Interviewer: Which surface does the binder cover on this TIGR00725 family protein from Bacillota?

The target is: MAGNASKVYIGVIGSNECSKDVYDAAREAGRCLARLGAIVITGGRGGVMEAVSLGVSECDGMCIGILPGLDRSEGNTYQTLSILTGIGAARNSIIVASSHAILAISGGYGTLSEIGLALKGKVPVVGVNTWRIEAPGGKIENGVMFEHYTDAVEGAKAAFRLGLVRAQRKCGFV

The starting nanobody is: QVQLVETGGGLVQPGGSLRLSCTASGFISSDDIMTWYRQAPGKQRELVAVIGVKKDYTNYTDSVRGRFTISRDNTKNMVYLQMNSLKPEDTAVYYCNVLDSDSWGQGTQVTVSS

In silico complex, binder last:
Amino acid sequence: MAGNASKVYIGVIGSNECSKDVYDAAREAGRCLARLGAIVITGGRGGVMEAVSLGVSECDGMCIGILPGLDRSEGNTYQTLSILTGIGAARNSIIVASSHAILAISGGYGTLSEIGLALKGKVPVVGVNTWRIEAPGGKIENGVMFEHYTDAVEGAKAAFRLGLVRAQRKCGFV
Amino acid sequence: QVQLVETGGGLVQPGGSLRLSCTASGFISSDDIMTWYRQAPGKQRELVAVIGVKKDYTNYTDSVRGRFTISRDNTKNMVYLQMNSLKPEDTAVYYCNVLDSDSWGQGTQVTVSS
């Protein structure tokens, strides 16, 4: 029996609506994460969340939707399973807390708030054509990485790398 | 920077075994994730196996799961792919690489034929 490494959980965040180009990029990121063996976590709705779920499903991967409401029909059809929360946008803290790393693809203020939750929780973030954030004093403090990419597949690989490193640690600091 | 050289390919009958080796000529970071890909003629390169450097994280594409085993020897800076129960559809050029690298070696040919 081979040694059983911890599962690697990658949260993928982005807008509920997106352009075709962003959709296609998120879909390719989903395929990449599935092929690497990641468990993908999203908010379970449309746009980036749907696109990445589709990509994961195309590679027979696992994608978990954390829905804001109490009705599974609100979720996209590509996720492997969904969890109803009924707490609306507050479910974003569940996504972040459940993830070893976050992949943020484009997005608006909802995505920005999830990035903030991740940084607060010291969960590394990889951004693909998304917000660039400068802390007061010009640096990201407290050792949390926020890497930036323009290519979604390269971003997905980076998120997986950071997630795997974090999954294999016994404690939460570097 | 890091040069990766694949060896161990060859001609083998269905059901046979081969062990591929990947030799690195430079330092591989403890955070580097190593991969094997393969490319059959006229097809795109596909991921076959993944191994984490620090621990026993491994993952395989479904078509090889249970037949192929990726492993690593950190003291020799080598990565291996043990291929058992080979099938004709495993015929391809096999490449090893660091996960984030776009720099490919020449690969090693594996041919599974009667």
């Amino acid at each position: 029996m081979a040694g059983n490494a911890s599962k690697v959980y990658i949260g993928v965040i982005g807008s509920n609506e997106c352009s075709k180009d962003v959709y296609d990029a998120a879909r390719e990121a989903g395929r990449c994460l599935a092929r690497l063996g990641a468990i993908v976590i999203t908010g379970g709705r449309g746009g980036v969340m749907e696109a990445v779920s589709l990509g994961v499903s195309e590679c027979d991967g696992m994608c978990i939707g954390i829905l804001p409401g109490l009705d599974r029909s609100e979720g996209n059809t590509y996720q492997t399973l969904s969890i109803l929360t009924g707490i609306g946008a507050a479910r974003n803290s569940i996504i972040v807390a459940s993830s070893h790393a976050i992949l943020a693809i484009s997005g608006g203020y909802g995505t920005l708030s999830e990035i903030g939750l991740a940084l607060k929780g010291k969960v590394p973030v990889v951004g693909v054509n998304t917000w660039r954030i400068e802390a007061p004093g010009g640096k990201i403090e407290n050792g949390v990485m926020f890497e930036h990419y323009t290519d979604a597949v390269e971003g997905a690989k980076a998120a997986f790398r950071l997630g795997l490193v974090r999954a294999q640690r016994k404690c939460g600091f570097v | 920077q890091v040069q990766l050289v694949e060896t161990g390919g060859g001609l083998v009958q269905p059901g046979g075994s081969l062990r591929l080796s990947c030799t690195a000529s430079g330092f591989i970071s403890s955070d580097d994730i190593m991969t094997w890909y393969r490319q059959a003629p006229g097809k795109q390169r596909e991921l076959v196996a993944v191994i984490g450097v620090k621990k026993d994280y491994t993952n395989y594409t479904d078509s090889v799961r249970g037949r192929f085993t990726i492993s690593r020897d950190n003291t020799k800076n080598m990565v291996y792919l043990q291929m058992n129960s080979l099938k004709p559809e495993d015929t391809a050029v096999y490449y090893c690489n660091v996960l984030d690298s776009d720099s490919w070696g020449q690969g090693t040919q594996v041919t599974v034929s009667s």

Designer: It covers a mostly helical patch, where the target's hydrophobic V8, L36, F160 and L164 lie beside the charged E154, K157 and R161. Numbering runs sequentially along each chain, not by an antibody scheme. All structures and effects on binding here are a prediction model's guesses, presumably reasonable but not measured.

Interviewer: What happens with D100G, in the binder's CDR3?

Designer: It is strongly disfavored by the calculation. D100 forms a salt bridge with the target's R161, despite lying near the like-charged E154. Glycine gives up that bridge and may loosen the loop, and the mutant has no reliable placement.

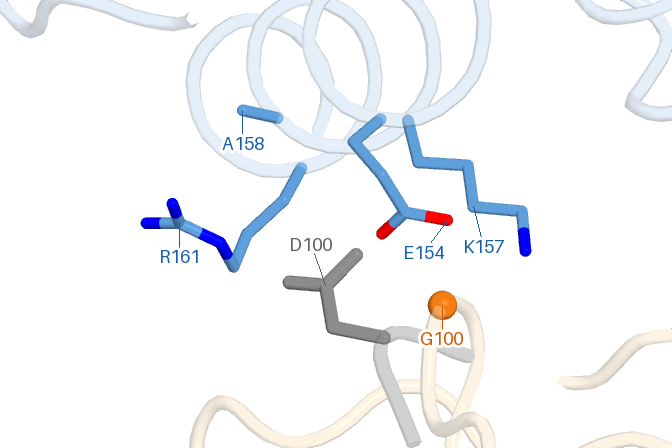
D100G laid onto the earlier pose near E154, K157 and R161, with the old side chain gray, the new residue orange and target residues blue. The close-ups each come from a single predicted structure, whose polar contacts are dashed; the text goes by what most predictions agree on, which may be fewer bonds.

Interviewer: And G52N in CDR2, together with D100M?

Designer: Predicted affinity decreases sharply. G52 only grazes the target's L164, so the pair adds bulk there while removing the salt bridge. No clear binding mode emerges, and this mutant cannot separate the two effects.

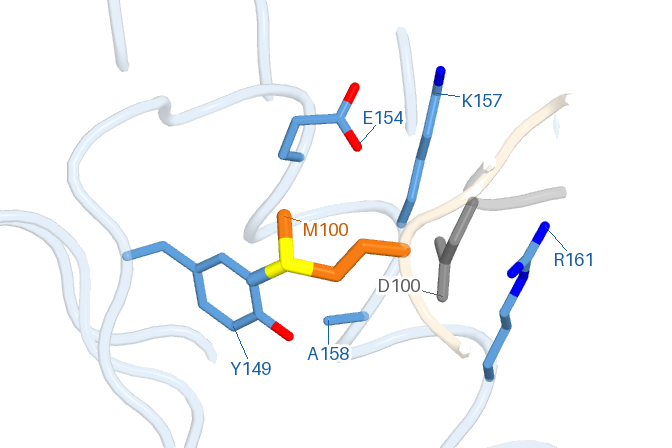
D100M with target residues Y149, E154, K157, A158 and R161.

Interviewer: What about S101K, in CDR3?

Designer: It outperforms the start in silico and becomes the working design. Neither serine nor lysine touches the target steadily. Elsewhere, the binder's D100 gains packing against R161 and its N59 loses packing against G37, so any benefit seems indirect.

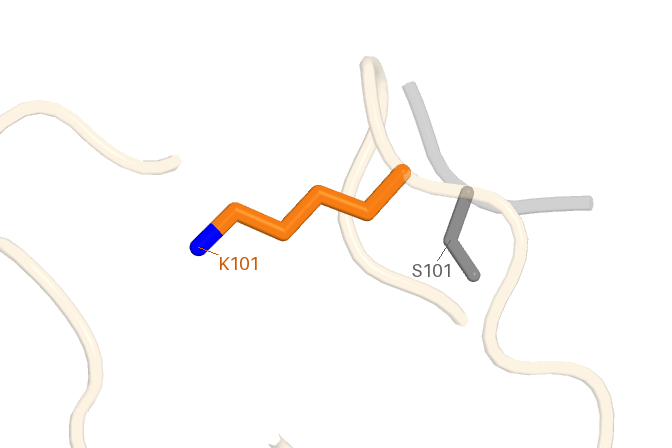
S101K, with no target residue close enough to draw.

Interviewer: How does G52N alone fare on that background?

Designer: It is predicted to be very harmful. Glycine just brushes the target's L164 and Q168, and with asparagine the binder has no settled position. This version of the binder may not accommodate a side chain there.

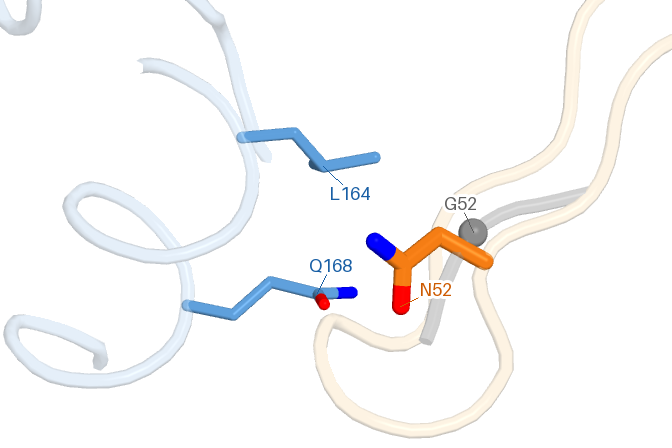
G52N laid onto the earlier pose beside target residues L164 and Q168.

Interviewer: What do D56Q and Y57L do in CDR2?

Designer: The mutant underperforms badly in silico and lacks a dependable pose. D56 hardly reaches the target's N4, whereas Y57 rests against its V8, F160 and L164 and hydrogen-bonds to the backbone of L36 and G37. Losing tyrosine is the likelier cause, though it is not isolated here.

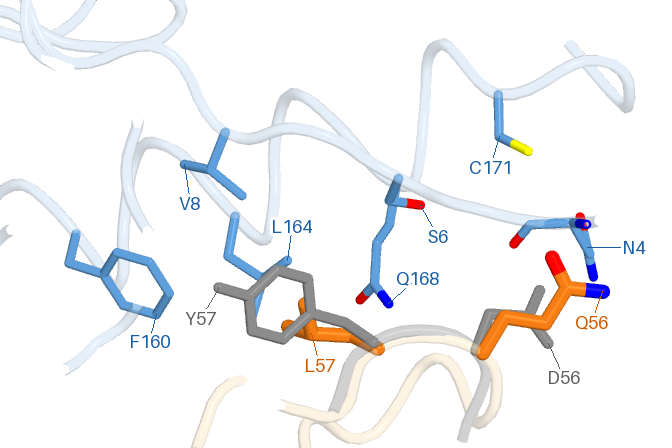
Y57L and D56Q laid onto the earlier pose near target residues N4, V8, F160 and L164.

Interviewer: And Y57F with D100Y?

Designer: The calculation strongly disfavors the pair and cannot place it with confidence. Position 57 loses its hydroxyl, and position 100 loses the charge that pairs with the target's R161. Either could matter.

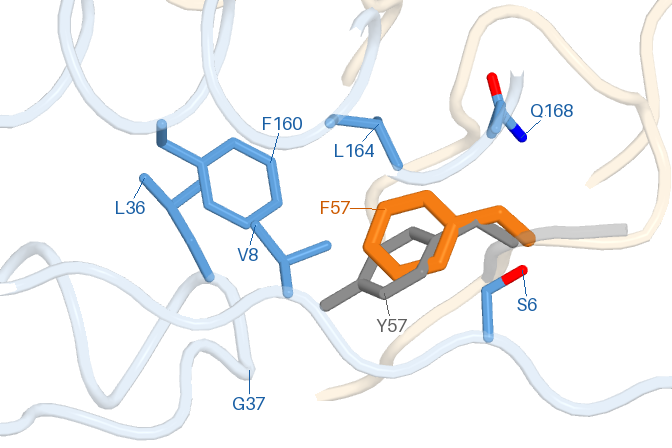
Y57F laid onto the earlier pose among target residues V8, L36, G37, F160 and L164.

Interviewer: What does V50I do in CDR2?

Designer: Predicted affinity decreases greatly. Both side chains merely skim the target's L36, but other contacts shift. The binder's N59 gains a hydrogen bond to the L36 backbone, while its K54 loses a hydrogen bond and packing with Q168, and its Y57 leaves V8. The extra methyl group may nudge CDR2 out of position.

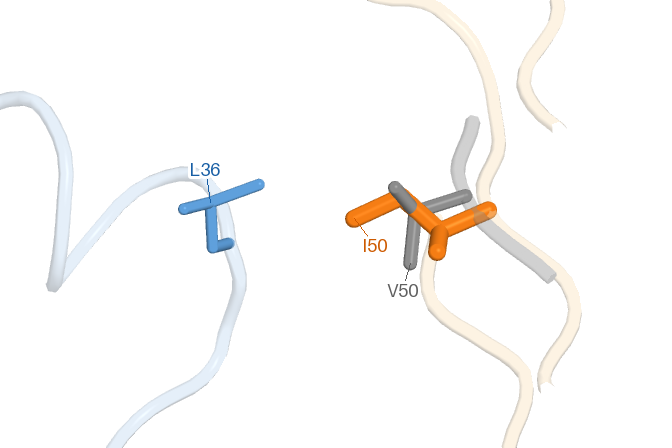
V50I beside target residue L36.

Interviewer: How about Y57F by itself?

Designer: It is predicted to be very harmful, with no convincing pose. Phenylalanine keeps the ring but lacks the hydroxyl, which suggests that hydrogen bonding to the target's backbone at L36 and G37 helps anchor the binder.

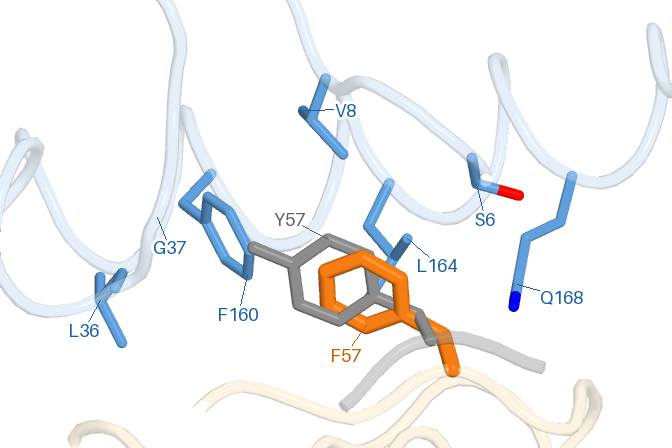
Y57F alone, laid onto the earlier pose near target residues L36, G37 and F160.

Interviewer: And K101Y?

Designer: It underperforms by a wide margin in silico, and its placement becomes uncertain. K101 has no lasting target contact to lose, so the contacts do not explain this.

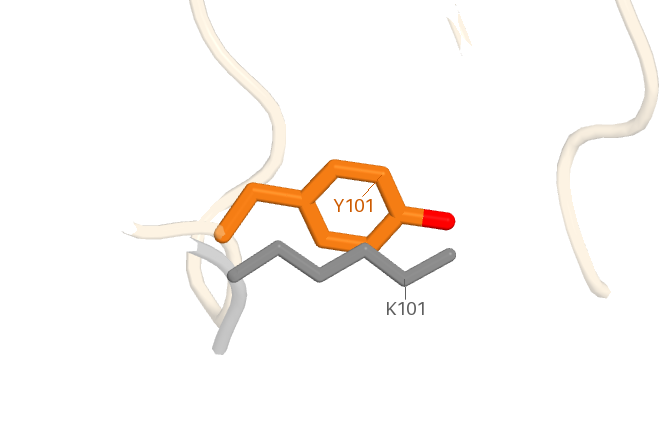
K101Y, with no target residue within drawing distance.

Interviewer: What happens with L99W, in CDR3?

Designer: It is heavily disfavored by the calculation. Leucine lies against the target's K157 and F160. With tryptophan the binder sits differently, and this residue touches the target's K122 and M145 and hydrogen-bonds to its L119 backbone. The large ring probably fits the original site poorly.

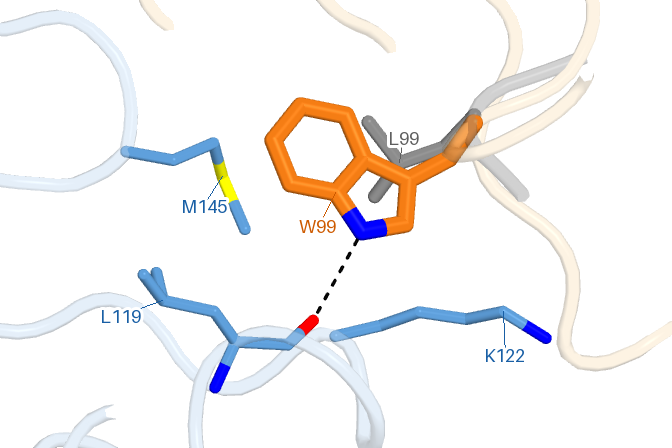
L99W near target residues L119, K122 and M145, with the old binder laid onto the new pose.

Interviewer: What about D31N, in CDR1?

Designer: Predicted affinity decreases steeply. D31 leans on the target's V165, and the mutant finds no clear position. Asparagine is nearly the same size, so the negative charge may matter, although D31 shows no salt bridge.

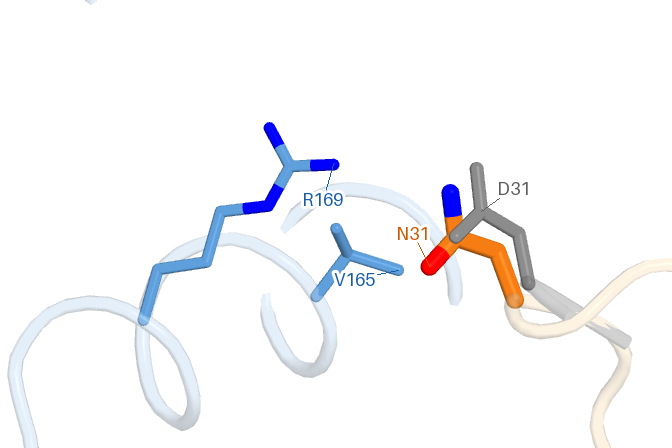
D31N laid onto the earlier pose near target residues V165 and R169.

Interviewer: And L99F?

Designer: It is predicted to be very harmful. Leucine's fit against the target's K157 and F160 gives way to an uncertain pose. As with tryptophan, an aromatic ring seems too bulky or rigid here.

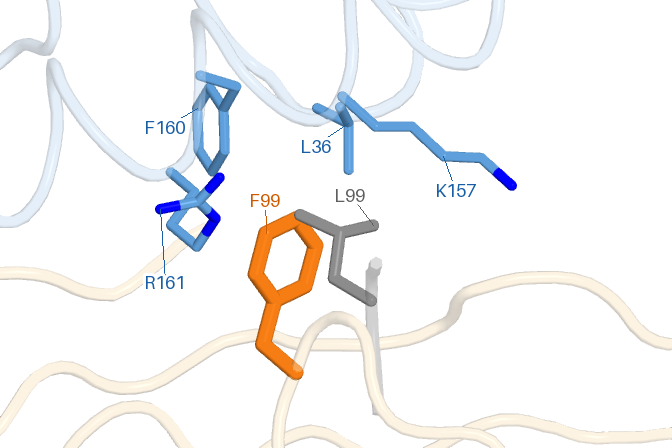
L99F with target residues L36, K157, F160 and R161.

Interviewer: How does D100M do alone?

Designer: It is favored by the calculation and joins K101 in the working design. Aspartate touches the target's K157 and forms a salt bridge with R161; methionine instead settles against Y149, K157 and A158. Flexible hydrophobic packing, which glycine cannot offer, plausibly outweighs the lost bridge. The binder's K54 also loses a hydrogen bond to the Q168 backbone.

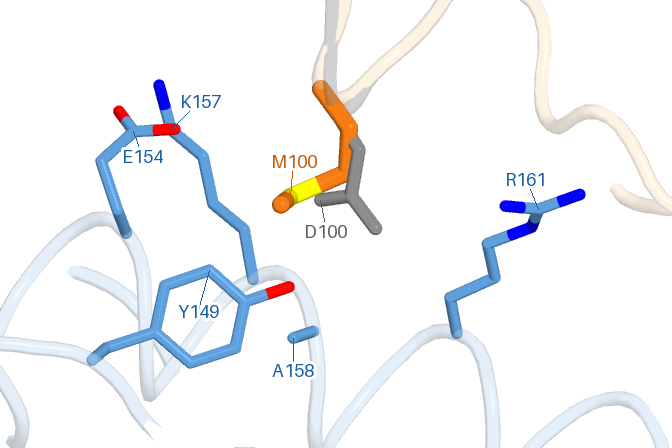
D100M among target residues Y149, K157, A158 and R161.

Interviewer: What about Y57H with L99S?

Designer: The pair underperforms severely in silico, without a trustworthy pose. Histidine is smaller and more polar than the tyrosine covering the target's V8, F160 and L164, and serine is unlikely to match leucine's packing, now against L36 and K157. Their separate costs are unknown.

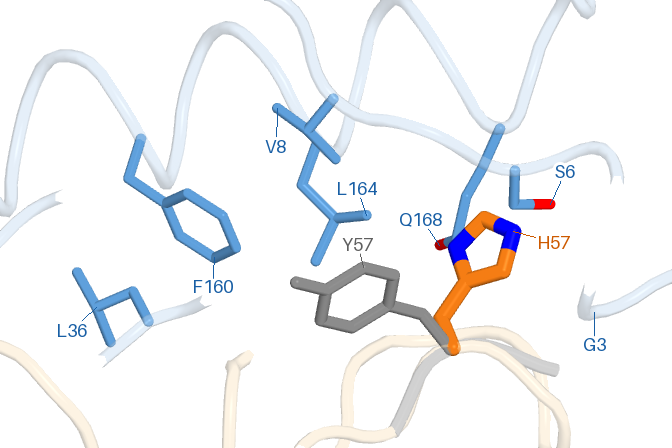
Y57H laid onto the earlier pose near target residues V8, L36, F160 and L164.

Interviewer: And G52N with V53Y, both in CDR2?

Designer: Predicted affinity increases, and both replacements enter the working design. N52 packs against the target's L164, which glycine scarcely reaches, while position 53 has no steady contact before or after. Since the two earlier mutants with G52N are disfavored, its effect appears to depend on context, perhaps on Y53 or on having M100 and K101 together. Neither replacement earns the credit alone.

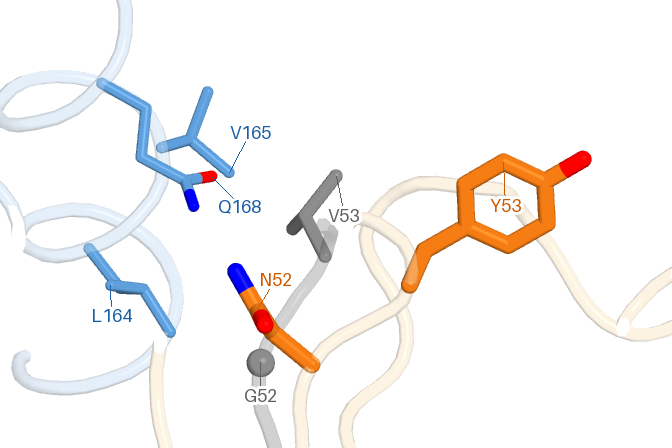
G52N and V53Y with target residues L164, V165 and Q168.

Interviewer: What do D56N and N59Y do?

Designer: They are predicted to be harmful, though less so than the earlier losses. N56 gains a hydrogen bond to the target's Q168, and Y59 lies across R35, L36 and G37. However, the bonds from the binder's N59 to the R35 backbone and from its Y57 to the G37 backbone disappear, and may be worth more.

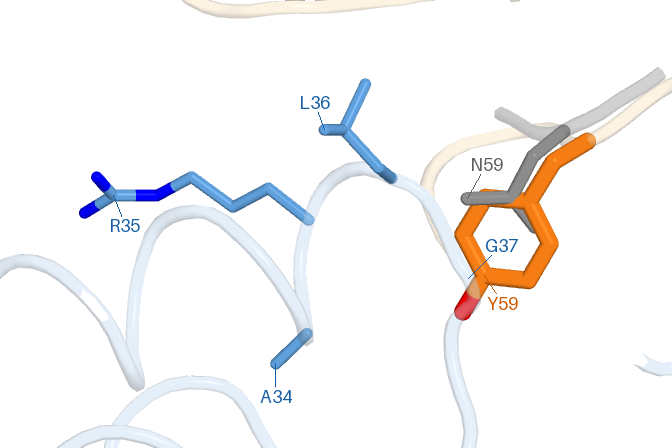
N59Y beside target residues A34, R35, L36 and G37.

Interviewer: How about I33M in CDR1, with Y57T?

Designer: The calculation strongly disfavors this mutant and leaves its position unresolved. Both original residues press against the target's F160 and L164. Threonine has neither tyrosine's ring nor its reach, a plausible cause, though methionine may contribute.

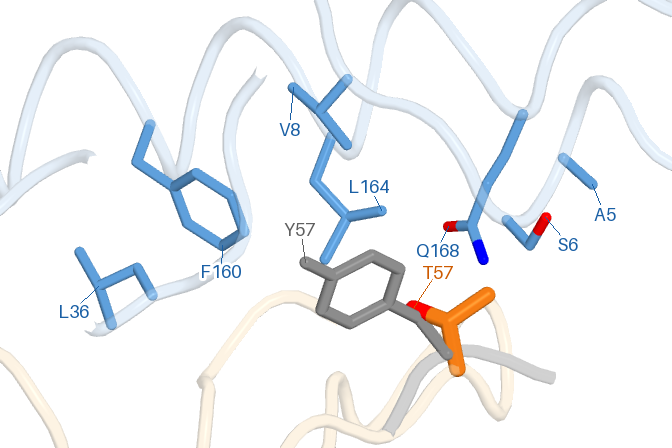
Y57T laid onto the earlier pose near target residues V8, L36, F160 and L164.

Interviewer: And I33V?

Designer: It is predicted to be harmless but no better, so I33 stays. Isoleucine contacts the target's F160, R161 and L164, whereas valine only brushes L164. That extra packing apparently adds little.

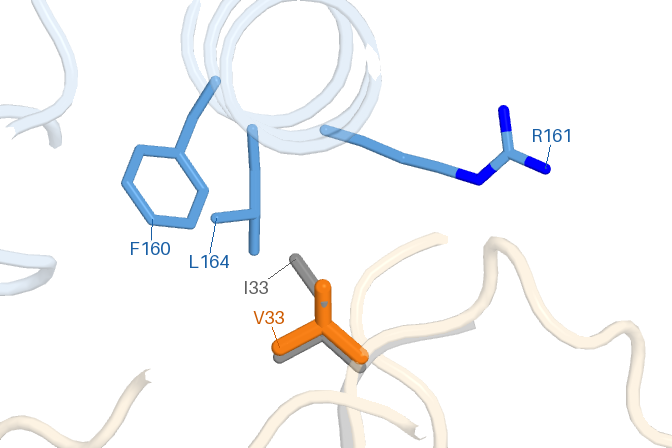
I33V with target residues F160, R161 and L164.

Interviewer: Which design comes out best overall?

Designer: The one carrying G52N, V53Y, D100M and S101K. It far outperforms the start in silico, and its interface is predicted with confidence.

Its sequence is: QVQLVETGGGLVQPGGSLRLSCTASGFISSDDIMTWYRQAPGKQRELVAVINYKKDYTNYTDSVRGRFTISRDNTKNMVYLQMNSLKPEDTAVYYCNVLMKDSWGQGTQVTVSS

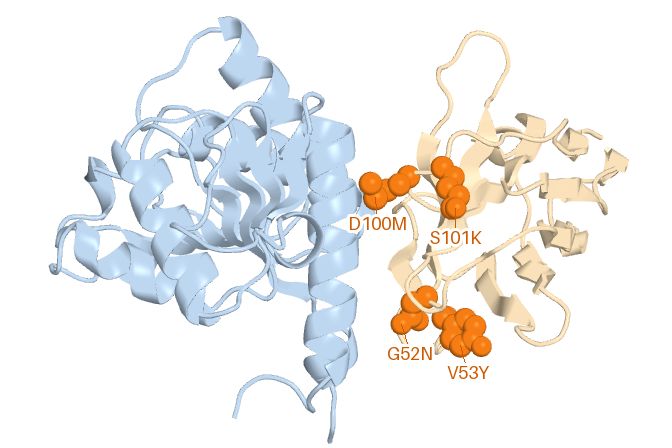
The whole final complex, with the target pale blue, the binder pale orange and side chains that differ from the start as orange spheres.

Interviewer: What does this target want from a binder?

Designer: The predictions favor tyrosine at binder position 57, with its ring against the target's V8, F160 and L164 and hydrogen bonds to the backbone of L36 and G37. Beside it, they favor N59 bonding to the target's R35 backbone. In CDR3 they prefer nonaromatic hydrophobic side chains: leucine at 99 against L36 and K157, and methionine at 100 against Y149, K157 and A158. Position 33 accepts isoleucine or valine. The binder's D31, K101 and paired N52 and Y53 are also favored, for less clear reasons.

They argue against removing the hydroxyl at 57, putting aromatic rings at 99 or glycine at 100, enlarging V50 to isoleucine, and assuming that N52 suits every background.